The nanobody in this study covered a patch of the ribonuclease P protein component from Phycisphaerae where a helix lay beside several strands. Aromatic and aliphatic side chains filled the middle of the patch, and lysines and arginines lined its edges. Every structure here was a prediction, and each effect came from comparing modelled interfaces, not from measurement.

Target sequence: MLFSRKARLTSKDDFARMFSEGTRKKSGPLLVYRRENELDRARLGLSVPKRVGNAVVRNLIKRRCREAFRALQHDLPGLDIMVTVRFHSPLPMESYKKLIVDGISK

Starting nanobody: QVQLQESGGGLVQAGGSLRLSCVASGRISDFLDMVWFRQAPGKERKFVAAIIDDMPVYAESVKGRFTISRDNAKNTVHLQMNSLKPEDTAVYYCHSVDADNFGDYWGKGTQVTVSS

Predicted starting complex, target first:
Amino acid sequence: MLFSRKARLTSKDDFARMFSEGTRKKSGPLLVYRRENELDRARLGLSVPKRVGNAVVRNLIKRRCREAFRALQHDLPGLDIMVTVRFHSPLPMESYKKLIVDGISK
Amino acid sequence: QVQLQESGGGLVQAGGSLRLSCVASGRISDFLDMVWFRQAPGKERKFVAAIIDDMPVYAESVKGRFTISRDNAKNTVHLQMNSLKPEDTAVYYCHSVDADNFGDYWGKGTQVTVSS
Repeated sequence: MLFSRKARLTSKDDFARMFSEGTRKKSGPLLVYRRENELDRARLGLSVPKRVGNAVVRNLIKRRCREAFRALQHDLPGLDIMVTVRFHSPLPMESYKKLIVDGISK
Repeated sequence: QVQLQESGGGLVQAGGSLRLSCVASGRISDFLDMVWFRQAPGKERKFVAAIIDDMPVYAESVKGRFTISRDNAKNTVHLQMNSLKPEDTAVYYCHSVDADNFGDYWGKGTQVTVSS
């Protein structure tokens, strides 16, 4: 997997800044938060709660969302992006790509 | 439709504690994110605390003093506020996003007043 630690949004402080300064948009089964960061790269945080499915289902969703983000990453400015999901059947990677693009659009 | 009702506010002396509750009713789901905001008179509404996938997140000004928790059996989120300061005085709002109708839901707020 080419999803490096540098591309991960994992700090509680970064999530707190997301809630304080960022925006949120619903996009299908996704809630997509975004905030401009002071870095030269985009970062992704994922939350796939246990209620969405068993570990196999949740890991599949996480993998496909990470693959979707990797496909977008080099076209994005310095954005911190947080994605949480509600219950849904896992979608193809291209669907998550479109949903993330919709979620971060103004 | 989700309806949010806050309770537990009141007047308390500095150093004291209060426990706020937010009860969600209507169509309830496990992905319903619950976020606490507060608004002091004449100020903008500010983030206080949230639970994201069971991970609590806090604003720096309340870290170590406030604790957010969830009681899924009662569809309730609590905000335990300890070591209260006069600057914590505000109306506290519970906020959630209902993904089924894409609506942002806010409670009516509960007043917290901390006297010195």

Residues are numbered sequentially along each chain, not by an antibody scheme. At the start, the binder's CDR2 and nearby residues covered the target's helical Phe15, Ala16 and Phe19, while CDR3 reached target Arg24, Lys26 and Leu31, and CDR1 met target Arg51. Each variant was compared with its parent, the best design up to that point.

## Variant 1: A99E

Ala99, in the binder's CDR3, grazed the target's Arg86. Replacing it with glutamate was expected to hurt. The variant could not be placed reliably, so no contacts explained why an acid fared badly beside a basic surface.

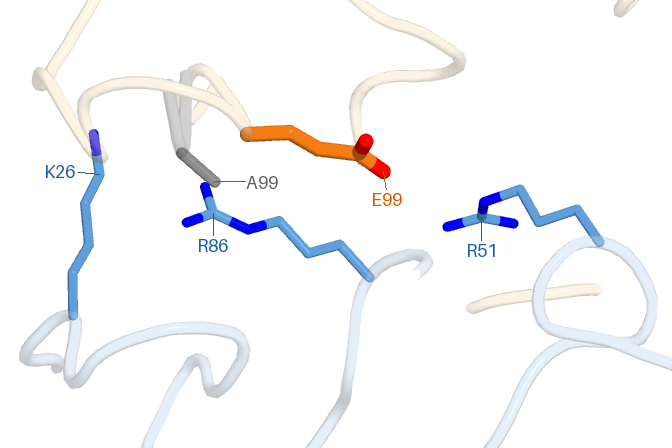
A99E laid onto the parent's pose, with the old side chain gray, the new one orange, and target Lys26, Arg51 and Arg86 blue. Throughout, dashed lines are the polar contacts of just the one model drawn; a bond that most other predictions lack is treated as absent in the text.

## Variant 2: D30A/F31N/I52Y

In CDR1, Asp30 brushed the target's Arg51 and the backbone of Phe31 hydrogen-bonded to it; in CDR2, Ile52 rested against target Phe15 and Phe19. The triple variant was a poorer predicted binder. Its pose was uncertain, and no single change could be blamed.

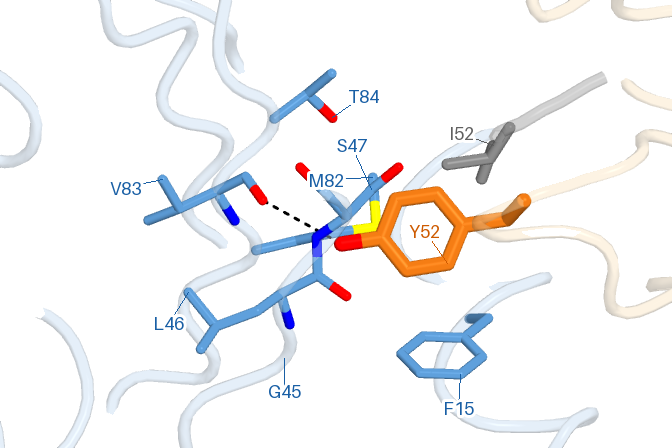
I52Y among target residues including Phe15, Ser47, Met82 and Thr84.

## Variant 3: N101Y

Asn101 of CDR3 lightly touched the target's Lys26. Tyrosine left predicted affinity about the same. The pose shifted, with the ring just reaching target Arg51. Binder Asp98 gained a salt bridge to that arginine, but binder Asp104 lost its bridge to target Arg24. These and other exchanges may have cancelled out.

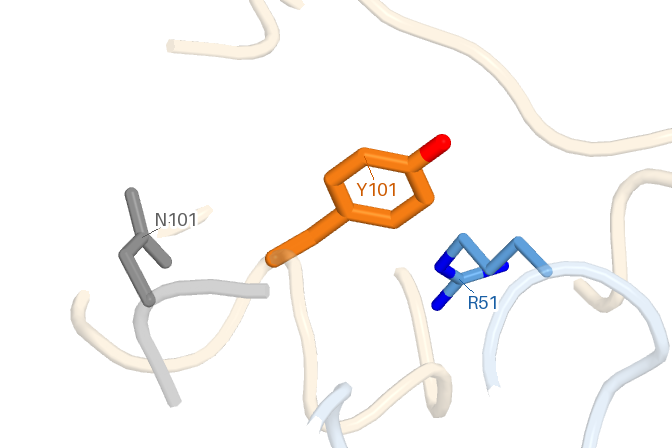
N101Y near target Arg51, with the parent laid onto the new pose.

## Variant 4: A50D

Ala50 of CDR2 sat against the target's Phe19. Aspartate was expected to reduce affinity. No trustworthy pose emerged, but a carboxylate pressed against an aromatic ring would probably lose its water without gaining a partner.

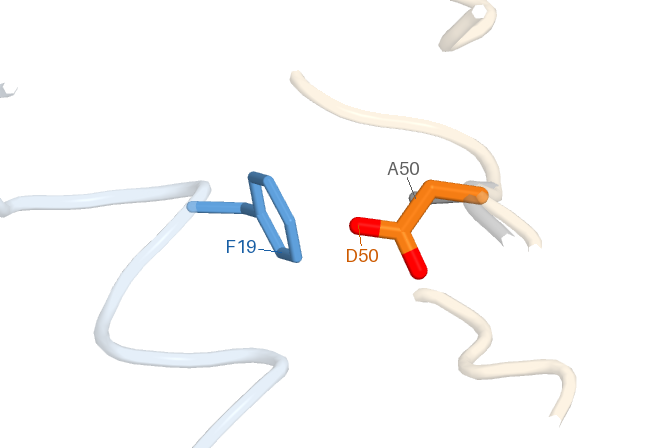
A50D beside target Phe19, laid onto the parent's pose.

## Variant 5: M55L

Met55, also in CDR2, leaned on the target's Phe15. Leucine was expected neither to help nor to hurt. It met target Lys12 instead, apparently an even trade.

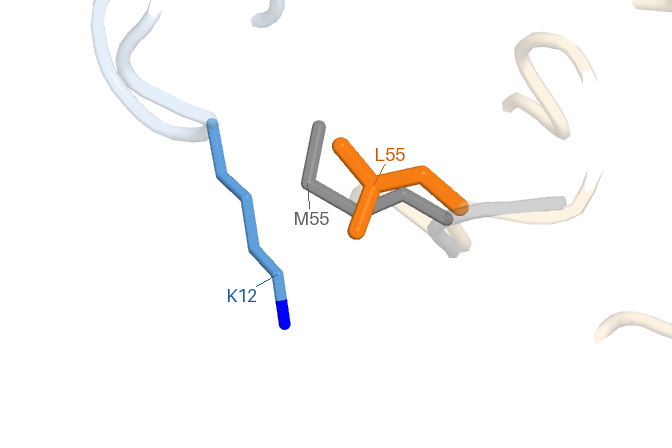
M55L near target Lys12, with the parent laid onto the new pose.

## Variant 6: A99G

This change removed the methyl group of Ala99, the CDR3 residue skimming the target's Arg86. The variant was a comparable predicted binder. The glycine backbone hydrogen-bonded to Arg86, and binder Phe102 reached target Gly28, so the methyl seemed dispensable.

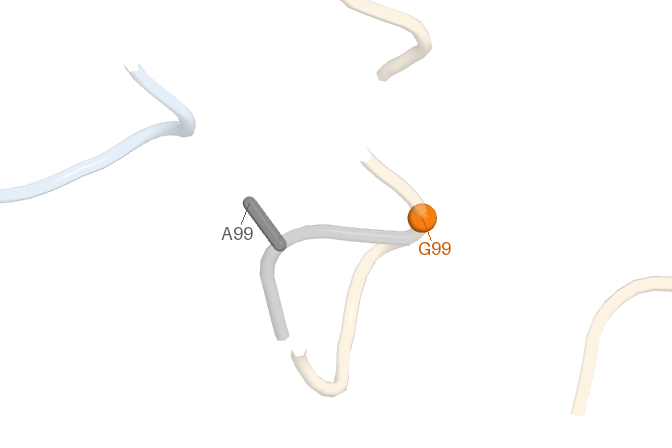
A99G, with the parent laid onto the new pose and no target residue close enough to draw.

## Variant 7: D33S

Asp33 of CDR1 made glancing contact with the target's Tyr33 and Thr84. Serine was expected to enhance affinity, and this variant became the parent. Ser33 had no consistent partner, but binder Asp30 gained a salt bridge to target Arg51. Removing an unpaired charge near the hydrophobic center may have let CDR1 settle.

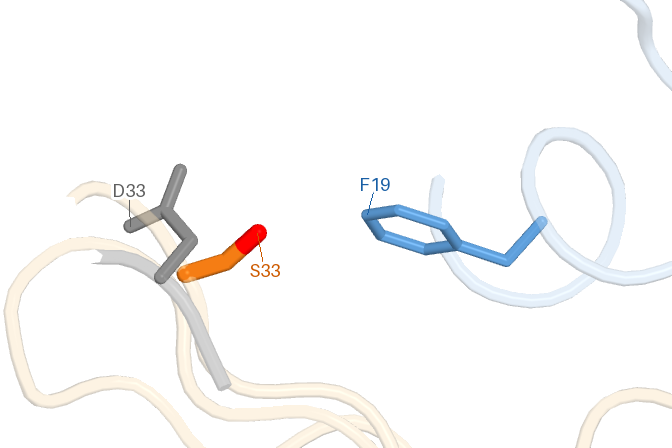
D33S near target Phe19, with the parent laid onto the new pose.

## Variant 8: D104N

Asp104 of CDR3 formed a salt bridge with the target's Arg24. Its neutral counterpart, asparagine, gave a poorer predicted binder. A hydrogen bond to Arg24 remained, which suggested that the charge itself mattered.

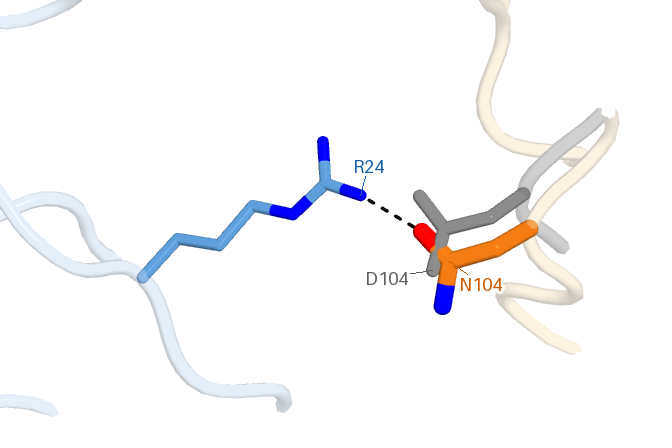
D104N opposite target Arg24.

## Variant 9: P56N

Pro56 of CDR2 lay just within reach of the target's Lys12. The change to asparagine was expected to help and was carried forward. Asn56 touched Lys12 just as faintly, so the contacts did not explain the gain; losing proline's rigid ring may have relaxed the loop.

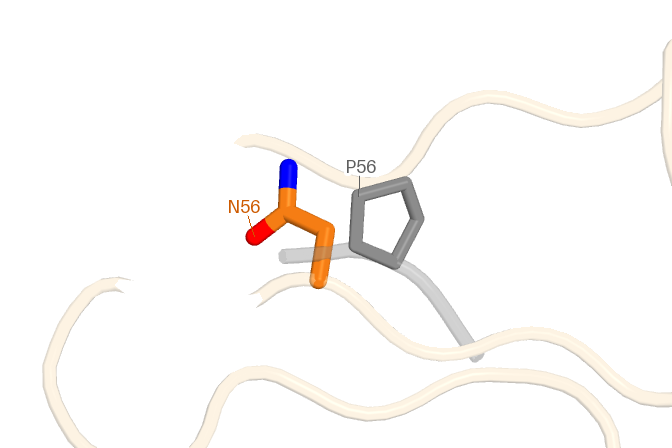
P56N, with no target residue close enough to draw.

## Variant 10: I52Y

Ile52, now resting on the target's Phe19, was changed to tyrosine on its own. The result was a better predicted binder and the next parent. Tyr52 kept Phe19 and reached target Met82, while binder Asp53 gained a hydrogen bond to target Ser47. The larger ring probably filled space between helix and strands. Variant 2 had included this change, but with two others and on a different parent, so it had been no test of tyrosine alone.

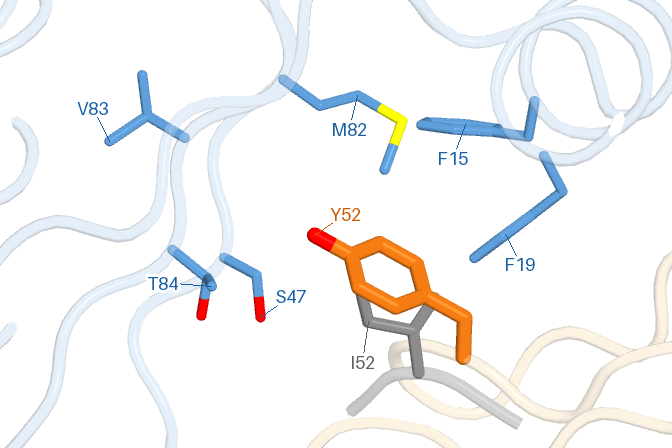
I52Y with target Phe15, Phe19, Ser47, Met82, Val83 and Thr84.

## Variant 11: A99E

Ala99 by now lay against the target's Arg51. Glutamate in this setting was expected to reduce affinity. It kept that contact and even added a salt bridge, so the contacts did not account for the loss. With glycine tolerated and glutamate unfavorable twice, the position seemed to prefer a small, uncharged residue.

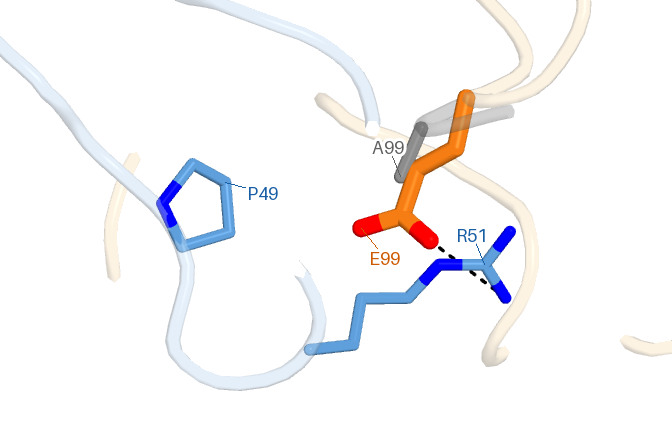
A99E near target Pro49 and Arg51.

## Variant 12: V57L

Val57 of CDR2 touched the target's Ala16. Lengthening it to leucine was expected to enhance affinity, and the change was kept. Leu57 spanned target Lys12, Phe15, Ala16 and Phe19, and binder Val35 took over from binder Ala50 against Phe19. Fuller coverage of the helix likely outweighed a lost hydrogen bond between binder Asn101 and target Lys26.

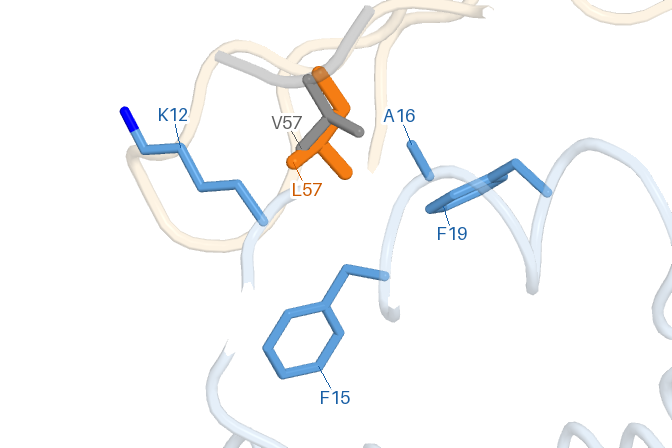
V57L against target Lys12, Phe15, Ala16 and Phe19.

## Variant 13: D100Y

Asp100 of CDR3 was salt-bridged to the target's Arg51. With tyrosine there, predicted affinity hardly moved. The ring lay against target Phe87, perhaps making up for the lost charge pair.

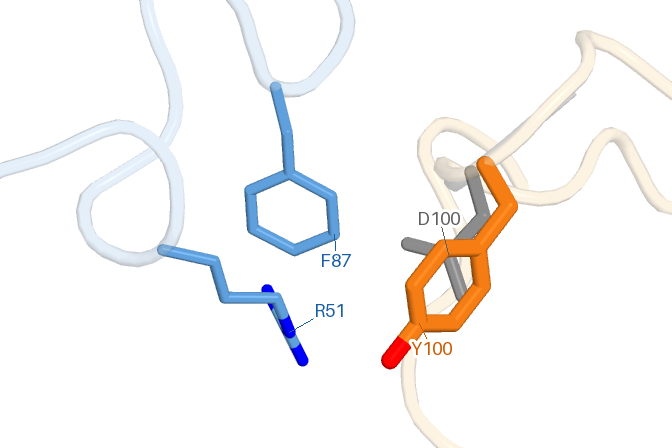
D100Y with target Arg51 and Phe87.

## Variant 14: V97I

Val97 of CDR3 only skimmed the target's Arg24 and Leu31. Isoleucine made an equivalent predicted binder. It fitted more closely against both, but one extra carbon apparently added too little to matter.

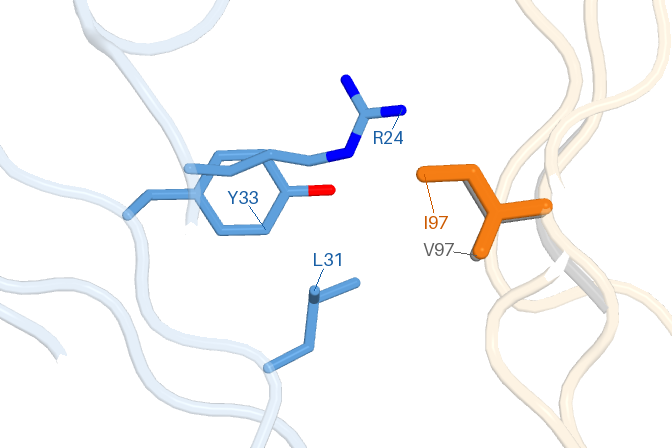
V97I beside target Arg24, Leu31 and Tyr33.

## Variant 15: G103D

Gly103 of CDR3 had no lasting contact with the target. Aspartate was expected to leave affinity much as it was. It formed a salt bridge with target Lys26, and binder Asn101 regained its backbone hydrogen bond there. Competition from water may have limited their value.

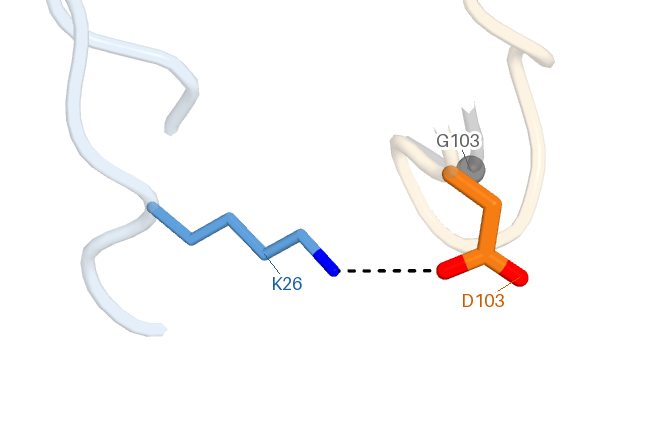
G103D opposite target Lys26.

## Variant 16: F102L

Phe102 of CDR3 nestled among the target's Lys26, Pro29, Leu30, Leu31, Val85 and Arg86. Leucine was neither a better nor a poorer predicted binder. It retained Lys26, Leu31 and Arg86 and hydrogen-bonded to Lys26 through its backbone. New contacts nearby, including a backbone bond from binder Ala99 to target Phe87, may have offset its smaller size.

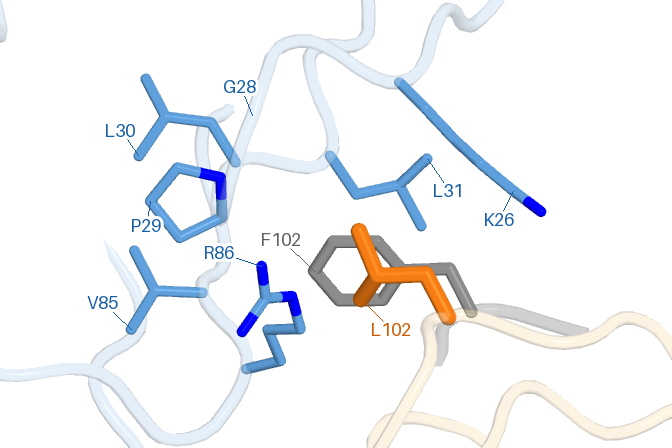
F102L among target residues including Lys26, Pro29, Leu31, Val85 and Arg86.

## Variant 17: N56D

Asn56 of CDR2 was in marginal contact with the target's Lys12. Aspartate was expected to make little difference. It formed no salt bridge, consistent with this side chain contributing little directly.

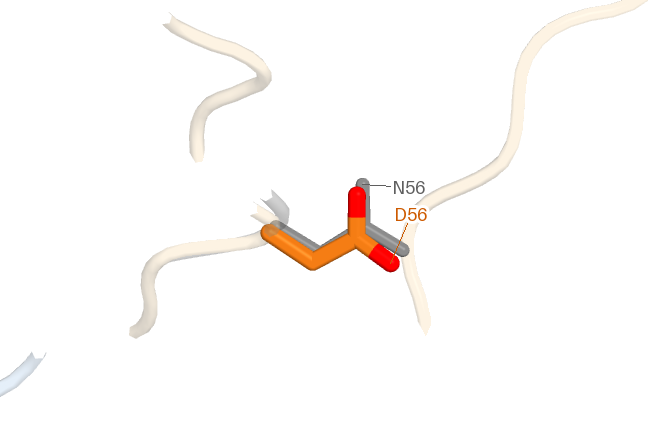
N56D, with no target residue near enough to draw.

## Variant 18: L32A/V97I/N101T

Leu32 of CDR1 brushed the target's Pro49, Thr84 and Val85; in CDR3, Val97 grazed target Arg24 and Leu31, and Asn101 target Lys26. Together the three changes were expected to help, and all were kept.

Ala32 just reached Thr84, Ile97 sat snugly on Arg24 and Leu31, and the Thr101 backbone hydrogen-bonded to target Arg86. Binder Ser33 now met target Phe19, and binder Tyr52 and His95 gained hydrogen bonds to target Thr84 and Arg24, respectively, although binder Ala99 left target Arg51. The loops may have seated better as a group. V97I alone had been neutral, and no single change could be credited.

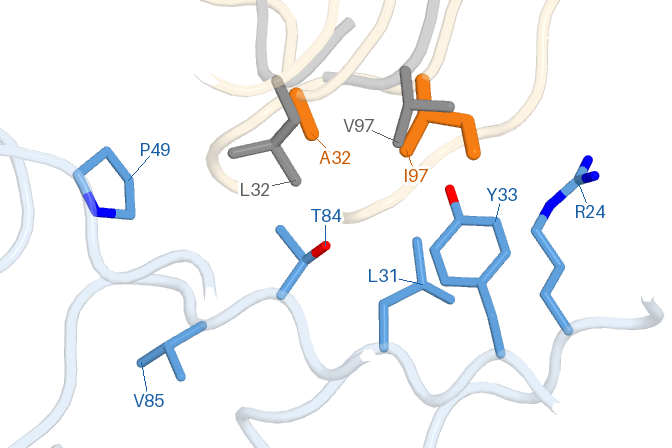
V97I and L32A with target Arg24, Leu31, Tyr33, Pro49, Thr84 and Val85.

## Variant 19: D104E

Asp104, still paired with the target's Arg24, was lengthened to glutamate. Predicted affinity was essentially unchanged. The salt bridge survived, and binder Ala99 returned to target Arg51. Set beside D104N, this suggested that charge counted for more than length.

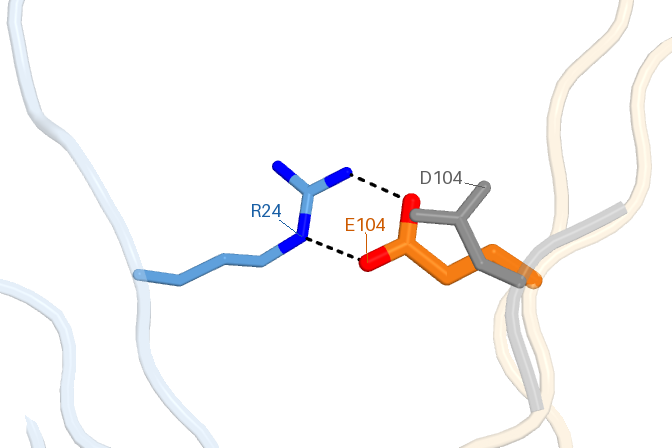
D104E opposite target Arg24.

## The resulting design

Variant 18 was the best overall, carrying L32A/D33S/I52Y/P56N/V57L/V97I/N101T. It was a far better predicted binder than the starting nanobody, and its interface was modelled with confidence.

Final sequence: QVQLQESGGGLVQAGGSLRLSCVASGRISDFASMVWFRQAPGKERKFVAAIYDDMNLYAESVKGRFTISRDNAKNTVHLQMNSLKPEDTAVYYCHSIDADTFGDYWGKGTQVTVSS

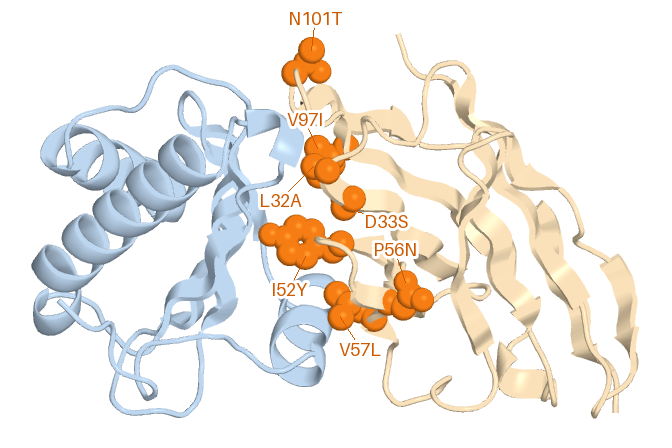
The final complex, with the target pale blue, the binder pale orange, and side chains that differ from the start as orange spheres.

The predictions favored generous hydrophobic cover over the target's Phe15, Ala16 and Phe19: leucine at binder position 57 and tyrosine at 52, which also reached target Met82 and Thr84, supported by binder Val35 and Phe47. A second contact patch around target Leu31 accepted phenylalanine or leucine at binder position 102, and valine or isoleucine at 97.

At the basic edge, the predictions favored an acid of either length at binder position 104, facing target Arg24. Binder Asp30 and Lys63 also paired with target Arg51 and Asp13, though neither was tested alone. Extra salt bridges brought no dependable gain. Binder position 33 did better with serine, and 56 with asparagine or aspartate than with proline. The things to avoid were aspartate at binder positions 33 and 50 near the aromatic center, glutamate at 99, and loss of the negative charge at 104.